Biochemist: The target is a methyltransferase from Pseudonocardia, possibly just one domain of it. Where does our 67-residue minibinder sit?

Structural biologist: Along an exposed strand near the target's C-terminus and against its N-terminal helix. Every structure and every verdict on binding here is computed, not measured.

Biochemist: The target sequence is: MLLAALPREHYRLGAEPGCGPGALTRELAGRCRRLVASDVVAEAVAATTAATAGSPGTEVHRSDVDDAAAVPDGADLVVLCDVLHHLLPARIDAVLDRVAGSVPAGGDVVVAHRLQWPAEAPTDARAVHRRVCGDDRFTTVVEHVDDDLLLHVVRRR

The starting binder is: NNIVRFRVILPPSPGRTRFEHRFAAGLTIVAQPNERGEVELDVELRDGSPALRALAERAIEEIARAL

Co-folded model of the target and the binder:
């Protein structure tokens, strides 16, 4: 579903903070000339590195989502899938500030969160998406409507 | 401005078969299962421009691949 919502066929430089075991990373690698994936969990980095071994434009490293290394300057695609609802609002704001500073005008940011996962998340997924879509530095260009998944693509102004 | 509407029928899928994708550029895709369990994609383009047609084609292909 996430790939179907992308408004562009190809991106020059993608970033996927919180990449997990790399299932989405492997698919994103085919849409990006370069892709930088990261996770705080060493086992996730190892799994994603293995999953993308055939993708020479993909780099995987250990990083927190709000660290400078998570979103390289000039990234024209940032994918935030099931990562922001784990954060308290102040950390969500820090991530959005970094994304806004790193993504050039016309670049895309994908935000996707499952509504029923995790049951004890610090921040409600609907609140996360309202925060992202209400940020004046971005404009919403794609909305996905589903009973189980919130997904938006916002474009840097 | 000539709205373009058409339907695509995809094979049955155990995954997410009921959703809507709304693109601000002027493309809407509504997916729902029919009585035979096939996935019907109702596609509406704001106009028949080459850019919107290309976007629709890519989105439909990705949906088909994901199901």

The first mutant carries the replacements R22->Y and I63->Y. Binder strand residue R22 makes a backbone hydrogen bond and a salt bridge with target E143, while I63, in the helix, rests on target M1. Does it hold on more tightly in the prediction?

Structural biologist: Seemingly not; its grip loosens greatly, and no reliable pose emerges. Lost charge pairing or added bulk could be responsible.

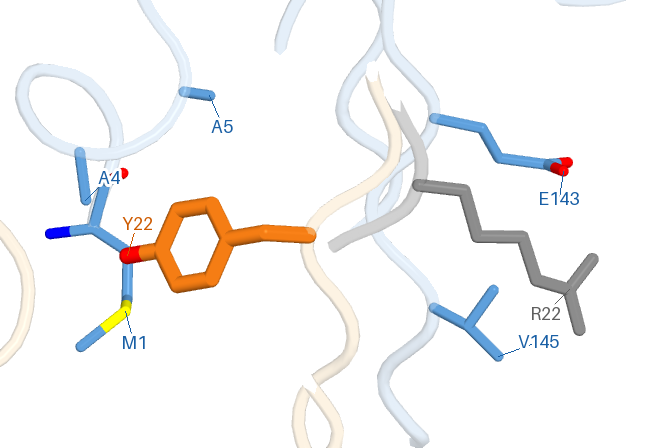
R22->Y, overlaid on the earlier pose near target E143 and V145, with the old side chain gray, the new one orange and target residues blue. Dashes in these pictures mark polar contacts in a single prediction; the text goes by what most predictions agree on, which may be fewer bonds.

Biochemist: Take E20->R with F23->Y, both on the binder's strand. E20 lies against target V145, backbones hydrogen-bonded, and F23 covers target A5 and V142. Is predicted binding stronger or weaker?

Structural biologist: Weaker. R20 keeps only the backbone bond. Y23 hydrogen-bonds to the target's A4 backbone but leaves A5, and binder L55 loses target P7. The hydroxyl may disturb a nonpolar patch.

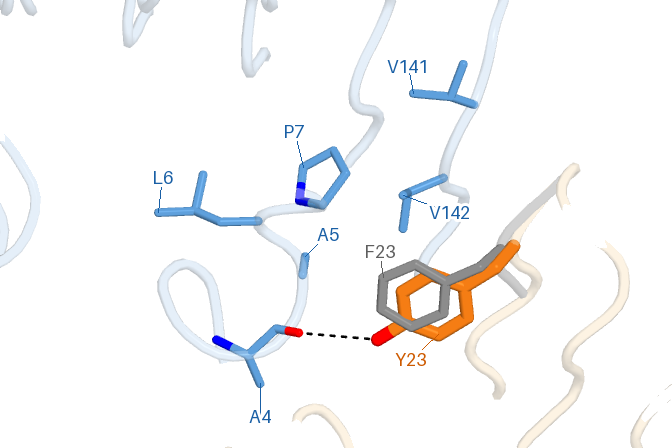
F23->Y beside target A4, A5 and V142.

Biochemist: Now E20->R with E61->R, at a helix position lacking steady target contact. Should this pair be avoided?

Structural biologist: No, it boosts predicted binding and becomes the current lead. R20 keeps the backbone bond and forms a salt bridge with target E143, R61 grazes target E9, and binder R58 gains contact with target R8. Trading acids for bases probably suits these acidic neighbors, though the credit can't be divided.

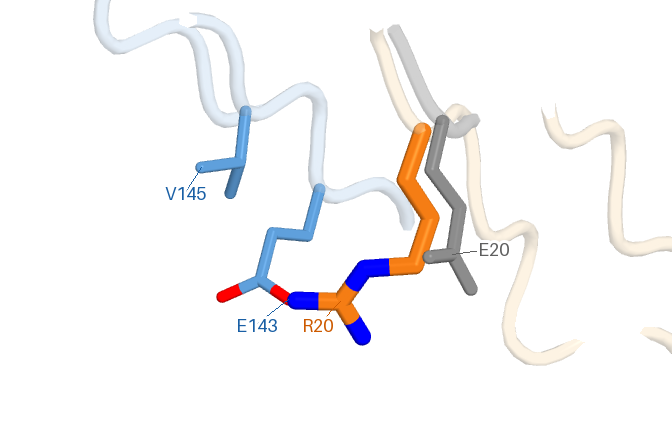
E20->R beside target E143 and V145.

Biochemist: Consider R20->H and R65->M. R20 pairs with target E143, and helix residue R65 with target E27. Is this mutant expected to bind less or more avidly than the current lead?

Structural biologist: Less avidly. H20 retains just the backbone bond to V145, and M65 finds no lasting partner. Losing two salt bridges is the likely cost.

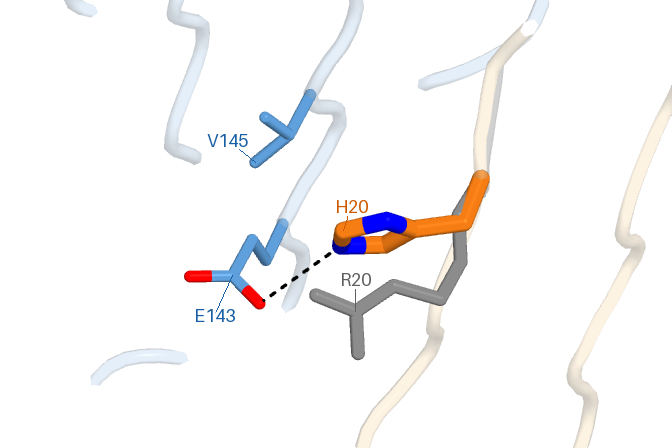
R20->H beside target E143 and V145.

Biochemist: R20->N again changes E143's partner, this time with R58->H. From the binder's helix, R58 hydrogen-bonds to the target's P7 backbone and lies against R8 and E9, near the like-charged R31. True or false: the pair would favor predicted binding.

Structural biologist: False; it would strongly disfavor it. N20 keeps only the backbone bond. H58 touches E9 and hydrogen-bonds to R31, but releases P7 and R8. Arginine's reach may matter at either position.

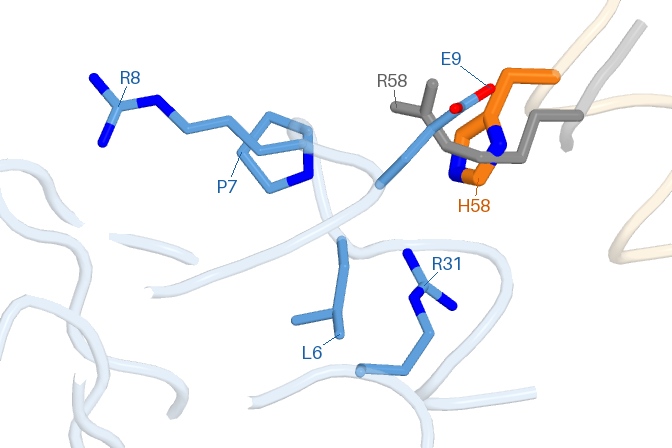
R58->H among target P7, R8, E9 and R31.

Biochemist: In the current lead, R22 bonds to target E143 through its backbone, and helix residue L55 leans on target P7. Does the modelled grip tighten with R22->I and L55->W?

Structural biologist: Seemingly not; it loosens sharply, leaving no trustworthy pose. Isoleucine can still make backbone bonds, so I suspect the missing charge or tryptophan's bulk.

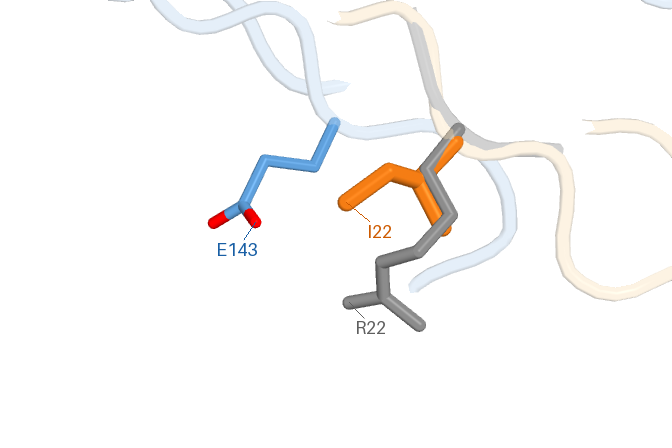
R22->I near target E143.

Biochemist: Try A24->L with L55->M. A24, just past the binder's strand, touches target V141 and bonds to its backbone; L55 meets P7. Stronger or weaker, as computed?

Structural biologist: Weaker. L24 preserves alanine's contacts, but M55 only brushes P7, and binder R58 loses target R8. Looser packing along that target loop may explain it.

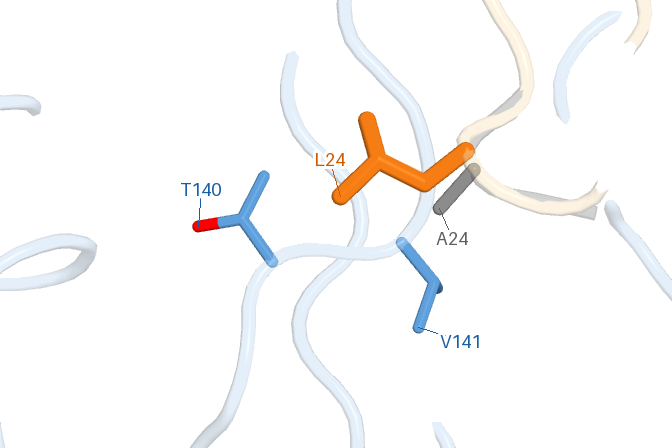
A24->L beside target T140 and V141.

Biochemist: On the binder's strand, F19 nestles against target M1, H144 and D146, and F23 against A5 and V142. Should F19->L with F23->S be avoided?

Structural biologist: Not necessarily; it's predicted to be roughly neutral, and isn't kept. L19 holds the same partners and binder R16 gains M1. Yet S23 merely skims V141 and V142, R20 loses its salt bridge, and binder H21 loses packing against A4 and H144. The contacts don't explain this tolerance.

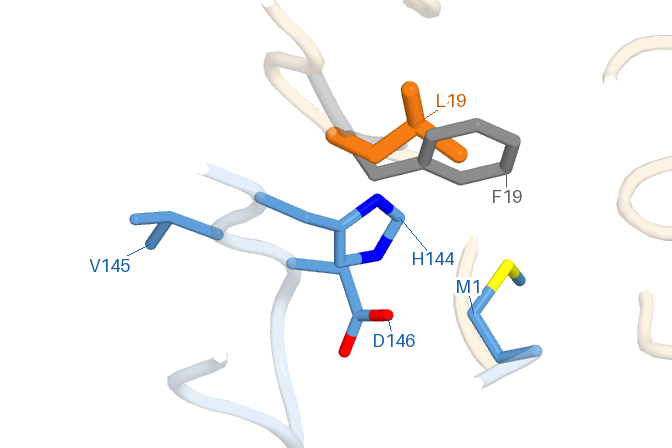
F19->L beside target M1, H144 and D146.

Biochemist: Suppose F19->L comes instead with R61->T, replacing the arginine that grazes target E9. Is predicted binding less or more avid?

Structural biologist: Far less avid, with no dependable pose. Since L19 is tolerated alongside S23, suspicion falls on T61, which removes a charge and favors helices less.

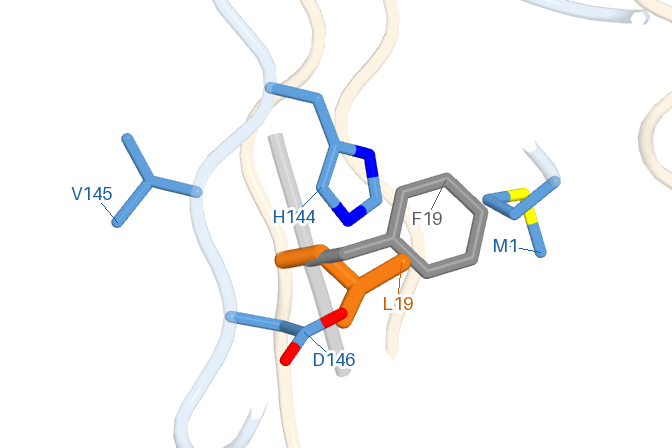
F19->L, overlaid on the earlier pose near target M1, H144 and D146.

Biochemist: A24->R changes the partner of target V141, and A59->G a helix residue in faint contact with target A4. True or false: together they would favor computed binding.

Structural biologist: False; they would disfavor it. R24 keeps V141 and adds hydrogen bonds to target T139 and the T140 backbone, binder R20 settles against V145, and G59 still skims A4. The added contacts don't account for a decline; perhaps glycine destabilizes the helix.

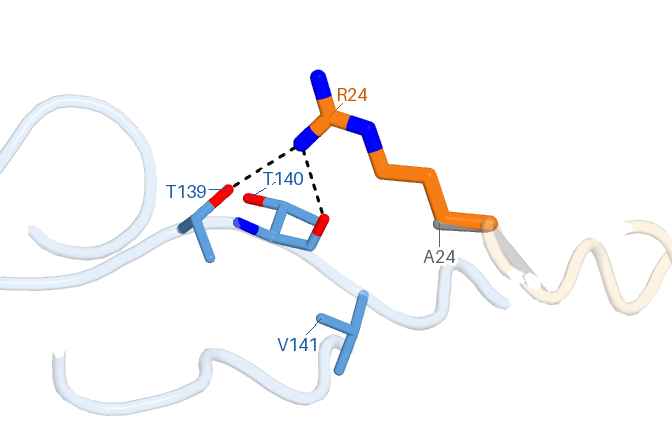
A24->R beside target T139, T140 and V141.

Biochemist: What about R58->K with E62->D? R58 bonds to the target's P7 backbone; helix residue E62 touches target L3 and A4 and pairs with R31. Is the predicted hold tighter?

Structural biologist: Seemingly not; it is much looser. K58 bonds to the L6 backbone instead, still touching R8 and E9. D62 keeps A4 and R31 but loses L3, while binder R61 gains a salt bridge with E9. Lysine may be a poor stand-in for arginine's branched tip, but neither change is isolated.

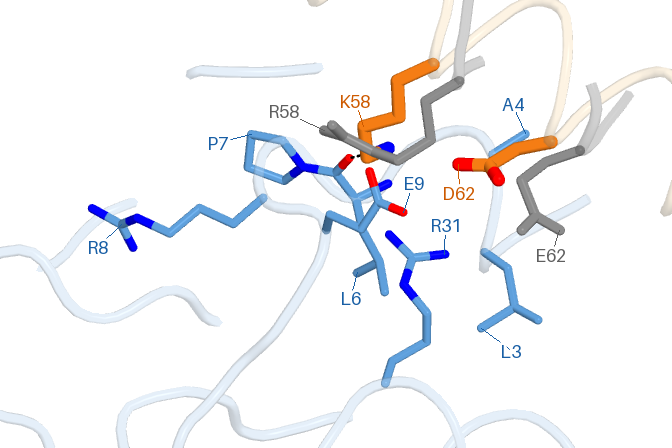
R58->K and E62->D among target L3, A4, L6, P7 and R31.

Biochemist: Now pair E62->D with H21->L. Binder strand residue H21 touches target M1, A4 and H144, hydrogen-bonding to the last. Stronger or weaker in the prediction?

Structural biologist: Much stronger, making this the current lead. L21 fits against A4, A5 and H144, and D62 holds L3, A4 and R31. Binder R61 forms a salt bridge with E9, though L55 loses P7. Leucine plausibly suits the alanine-lined surface better than polar histidine, but D62 may contribute too.

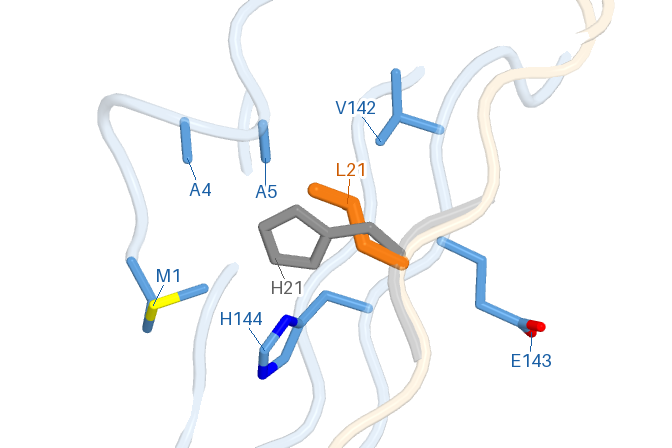
H21->L beside target A4, A5 and H144.

Biochemist: F23->K alters the ring covering target A5 and V142, and D62->E restores the original partner of target L3, A4 and R31. Should this combination be avoided?

Structural biologist: Yes, predicted binding drops steeply, and no convincing pose remains. A charge on that nonpolar patch is probably costly, though the reversal could also hurt.

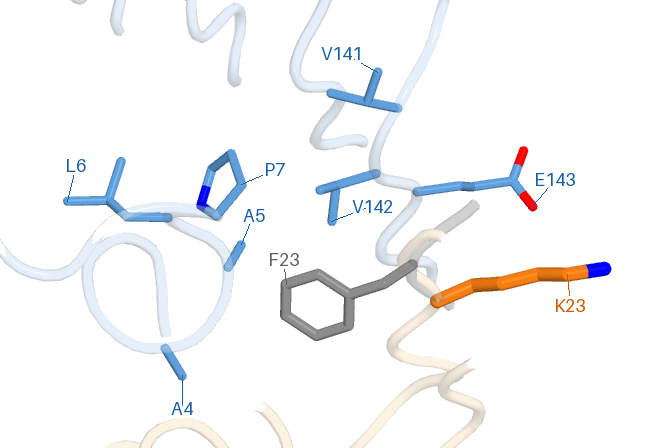
F23->K, overlaid on the earlier pose near target A5 and V142.

Biochemist: And D62->E with F19->K, where the ring meets target M1, H144 and D146? Less or more avid, by prediction?

Structural biologist: Far less avid, again without a credible pose. Lysine may pack poorly against M1. These two mutants share E62, however, so I can't blame the lysines alone.

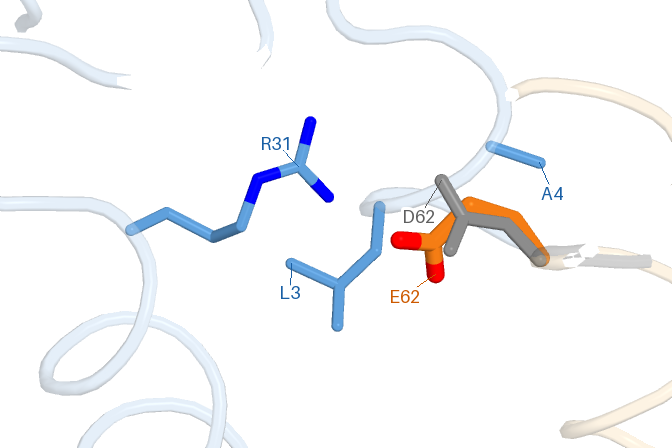
D62->E, overlaid on the earlier pose near target L3, A4 and R31.

Biochemist: Take R20->K and R58->F, replacing the arginines that engage target E143 and the P7 loop. True or false: this would favor predicted binding.

Structural biologist: False; it would disfavor it heavily. K20 keeps the backbone bond to V145 but misses E143 despite its charge. F58 touches only E9, although binder L55 regains P7. Both positions seem to prefer arginine's length and hydrogen bonding.

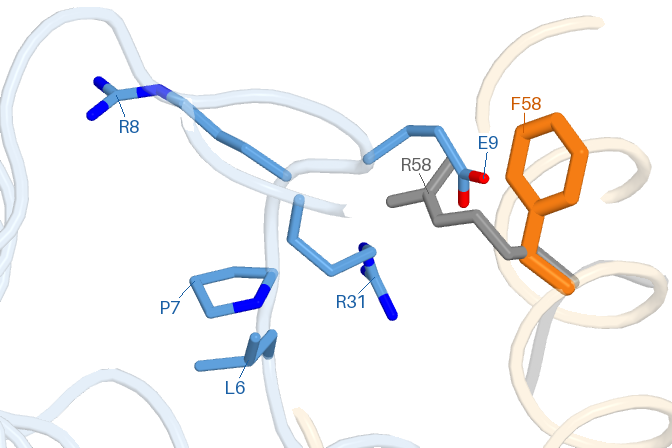
R58->F among target P7, R8 and E9.

Biochemist: Binder loop residue R16 rests on target D146 in a salt bridge, and A24 lies on target V141. Does the R16->E, A24->G mutant hold more tightly in the model?

Structural biologist: Seemingly not; its grip is far looser and its pose unresolved. Glutamate would face the target's acidic D146, D147 and D148, and glycine may slacken the strand's end.

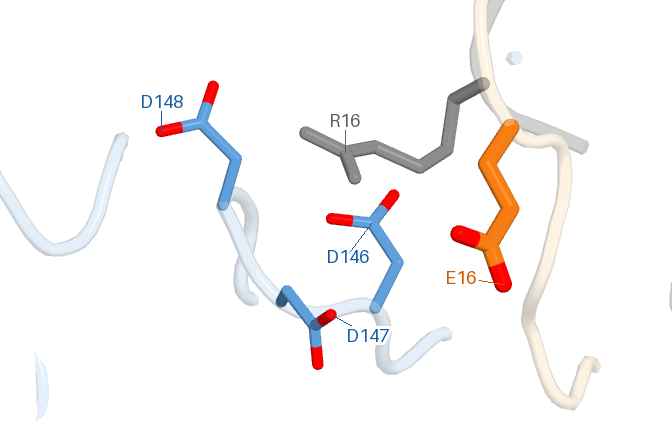
R16->E, overlaid on the earlier pose near target D146, D147 and D148.

Biochemist: Consider R16->Y with F23->Y, changing the partners of target D146 and of A5 and V142. Is expected binding stronger or weaker?

Structural biologist: Much weaker. Y16 gives up D146 to touch and hydrogen-bond with D148. Y23 bonds to the A4 backbone and contacts A5, P7 and V142, while binder L21 loses A4. The lost salt bridge may matter, and tyrosine may crowd its neighbor.

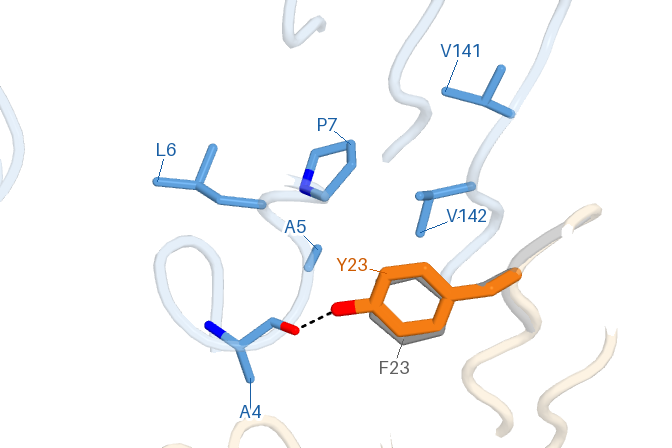
F23->Y beside target A4, A5, P7 and V142.

Biochemist: F19->W enlarges the ring against target M1, H144 and D146, and R22->F replaces a residue now salt-bridged to target E143. Should they be avoided?

Structural biologist: Yes, predicted binding falls greatly, with no reliable placement. Tryptophan may be too large, and every mutant lacking R22 fares badly, albeit always with a second replacement.

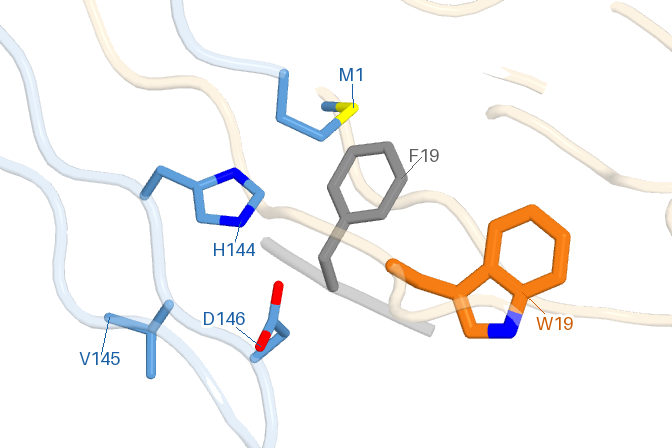
F19->W, overlaid on the earlier pose near target M1, H144 and D146.

Biochemist: Which design comes out best overall?

Structural biologist: The one carrying E20->R, H21->L, E61->R and D62 in place of E62. It has a confidently modelled interface and far better predicted binding than the start. Its sequence is: NNIVRFRVILPPSPGRTRFRLRFAAGLTIVAQPNERGEVELDVELRDGSPALRALAERAIRDIARAL

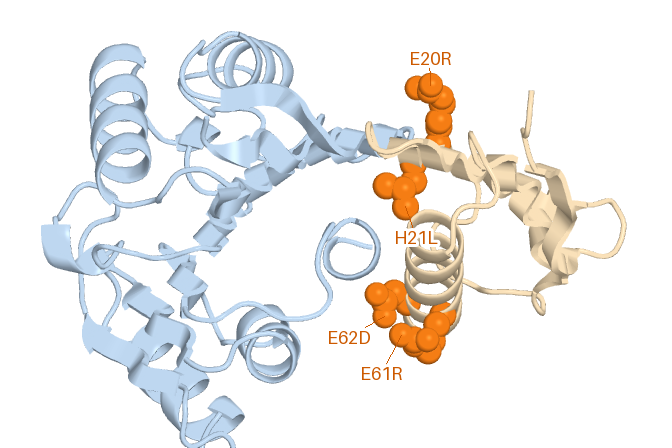
The final complex, with the target pale blue, the binder pale orange and side chains differing from the start as orange spheres.

Biochemist: So what does this target want from a binder?

Structural biologist: The predictions favor backbone pairing from binder positions 20, 22 and 24 to target V145, E143 and V141. Between those bonds they favor nonpolar side chains, F19, L21 and F23, covering target M1, A4, A5, V142 and H144, although leucine at 19 with serine at 23 is tolerated.

Around that core they favor arginines: binder R16 for target D146, R20 and R22 for E143, R61 for E9, and R58 for the P7 backbone. An acid at binder position 62 pairs with target R31, with aspartate preferred in the company of L21.

Since replacements come in pairs, individual blame is uncertain. Still, the predictions argue against replacing those arginines, even with lysine, and against lysine at 19 or 23, tryptophan at 19, tyrosine at 23, or glycine at 24 or 59.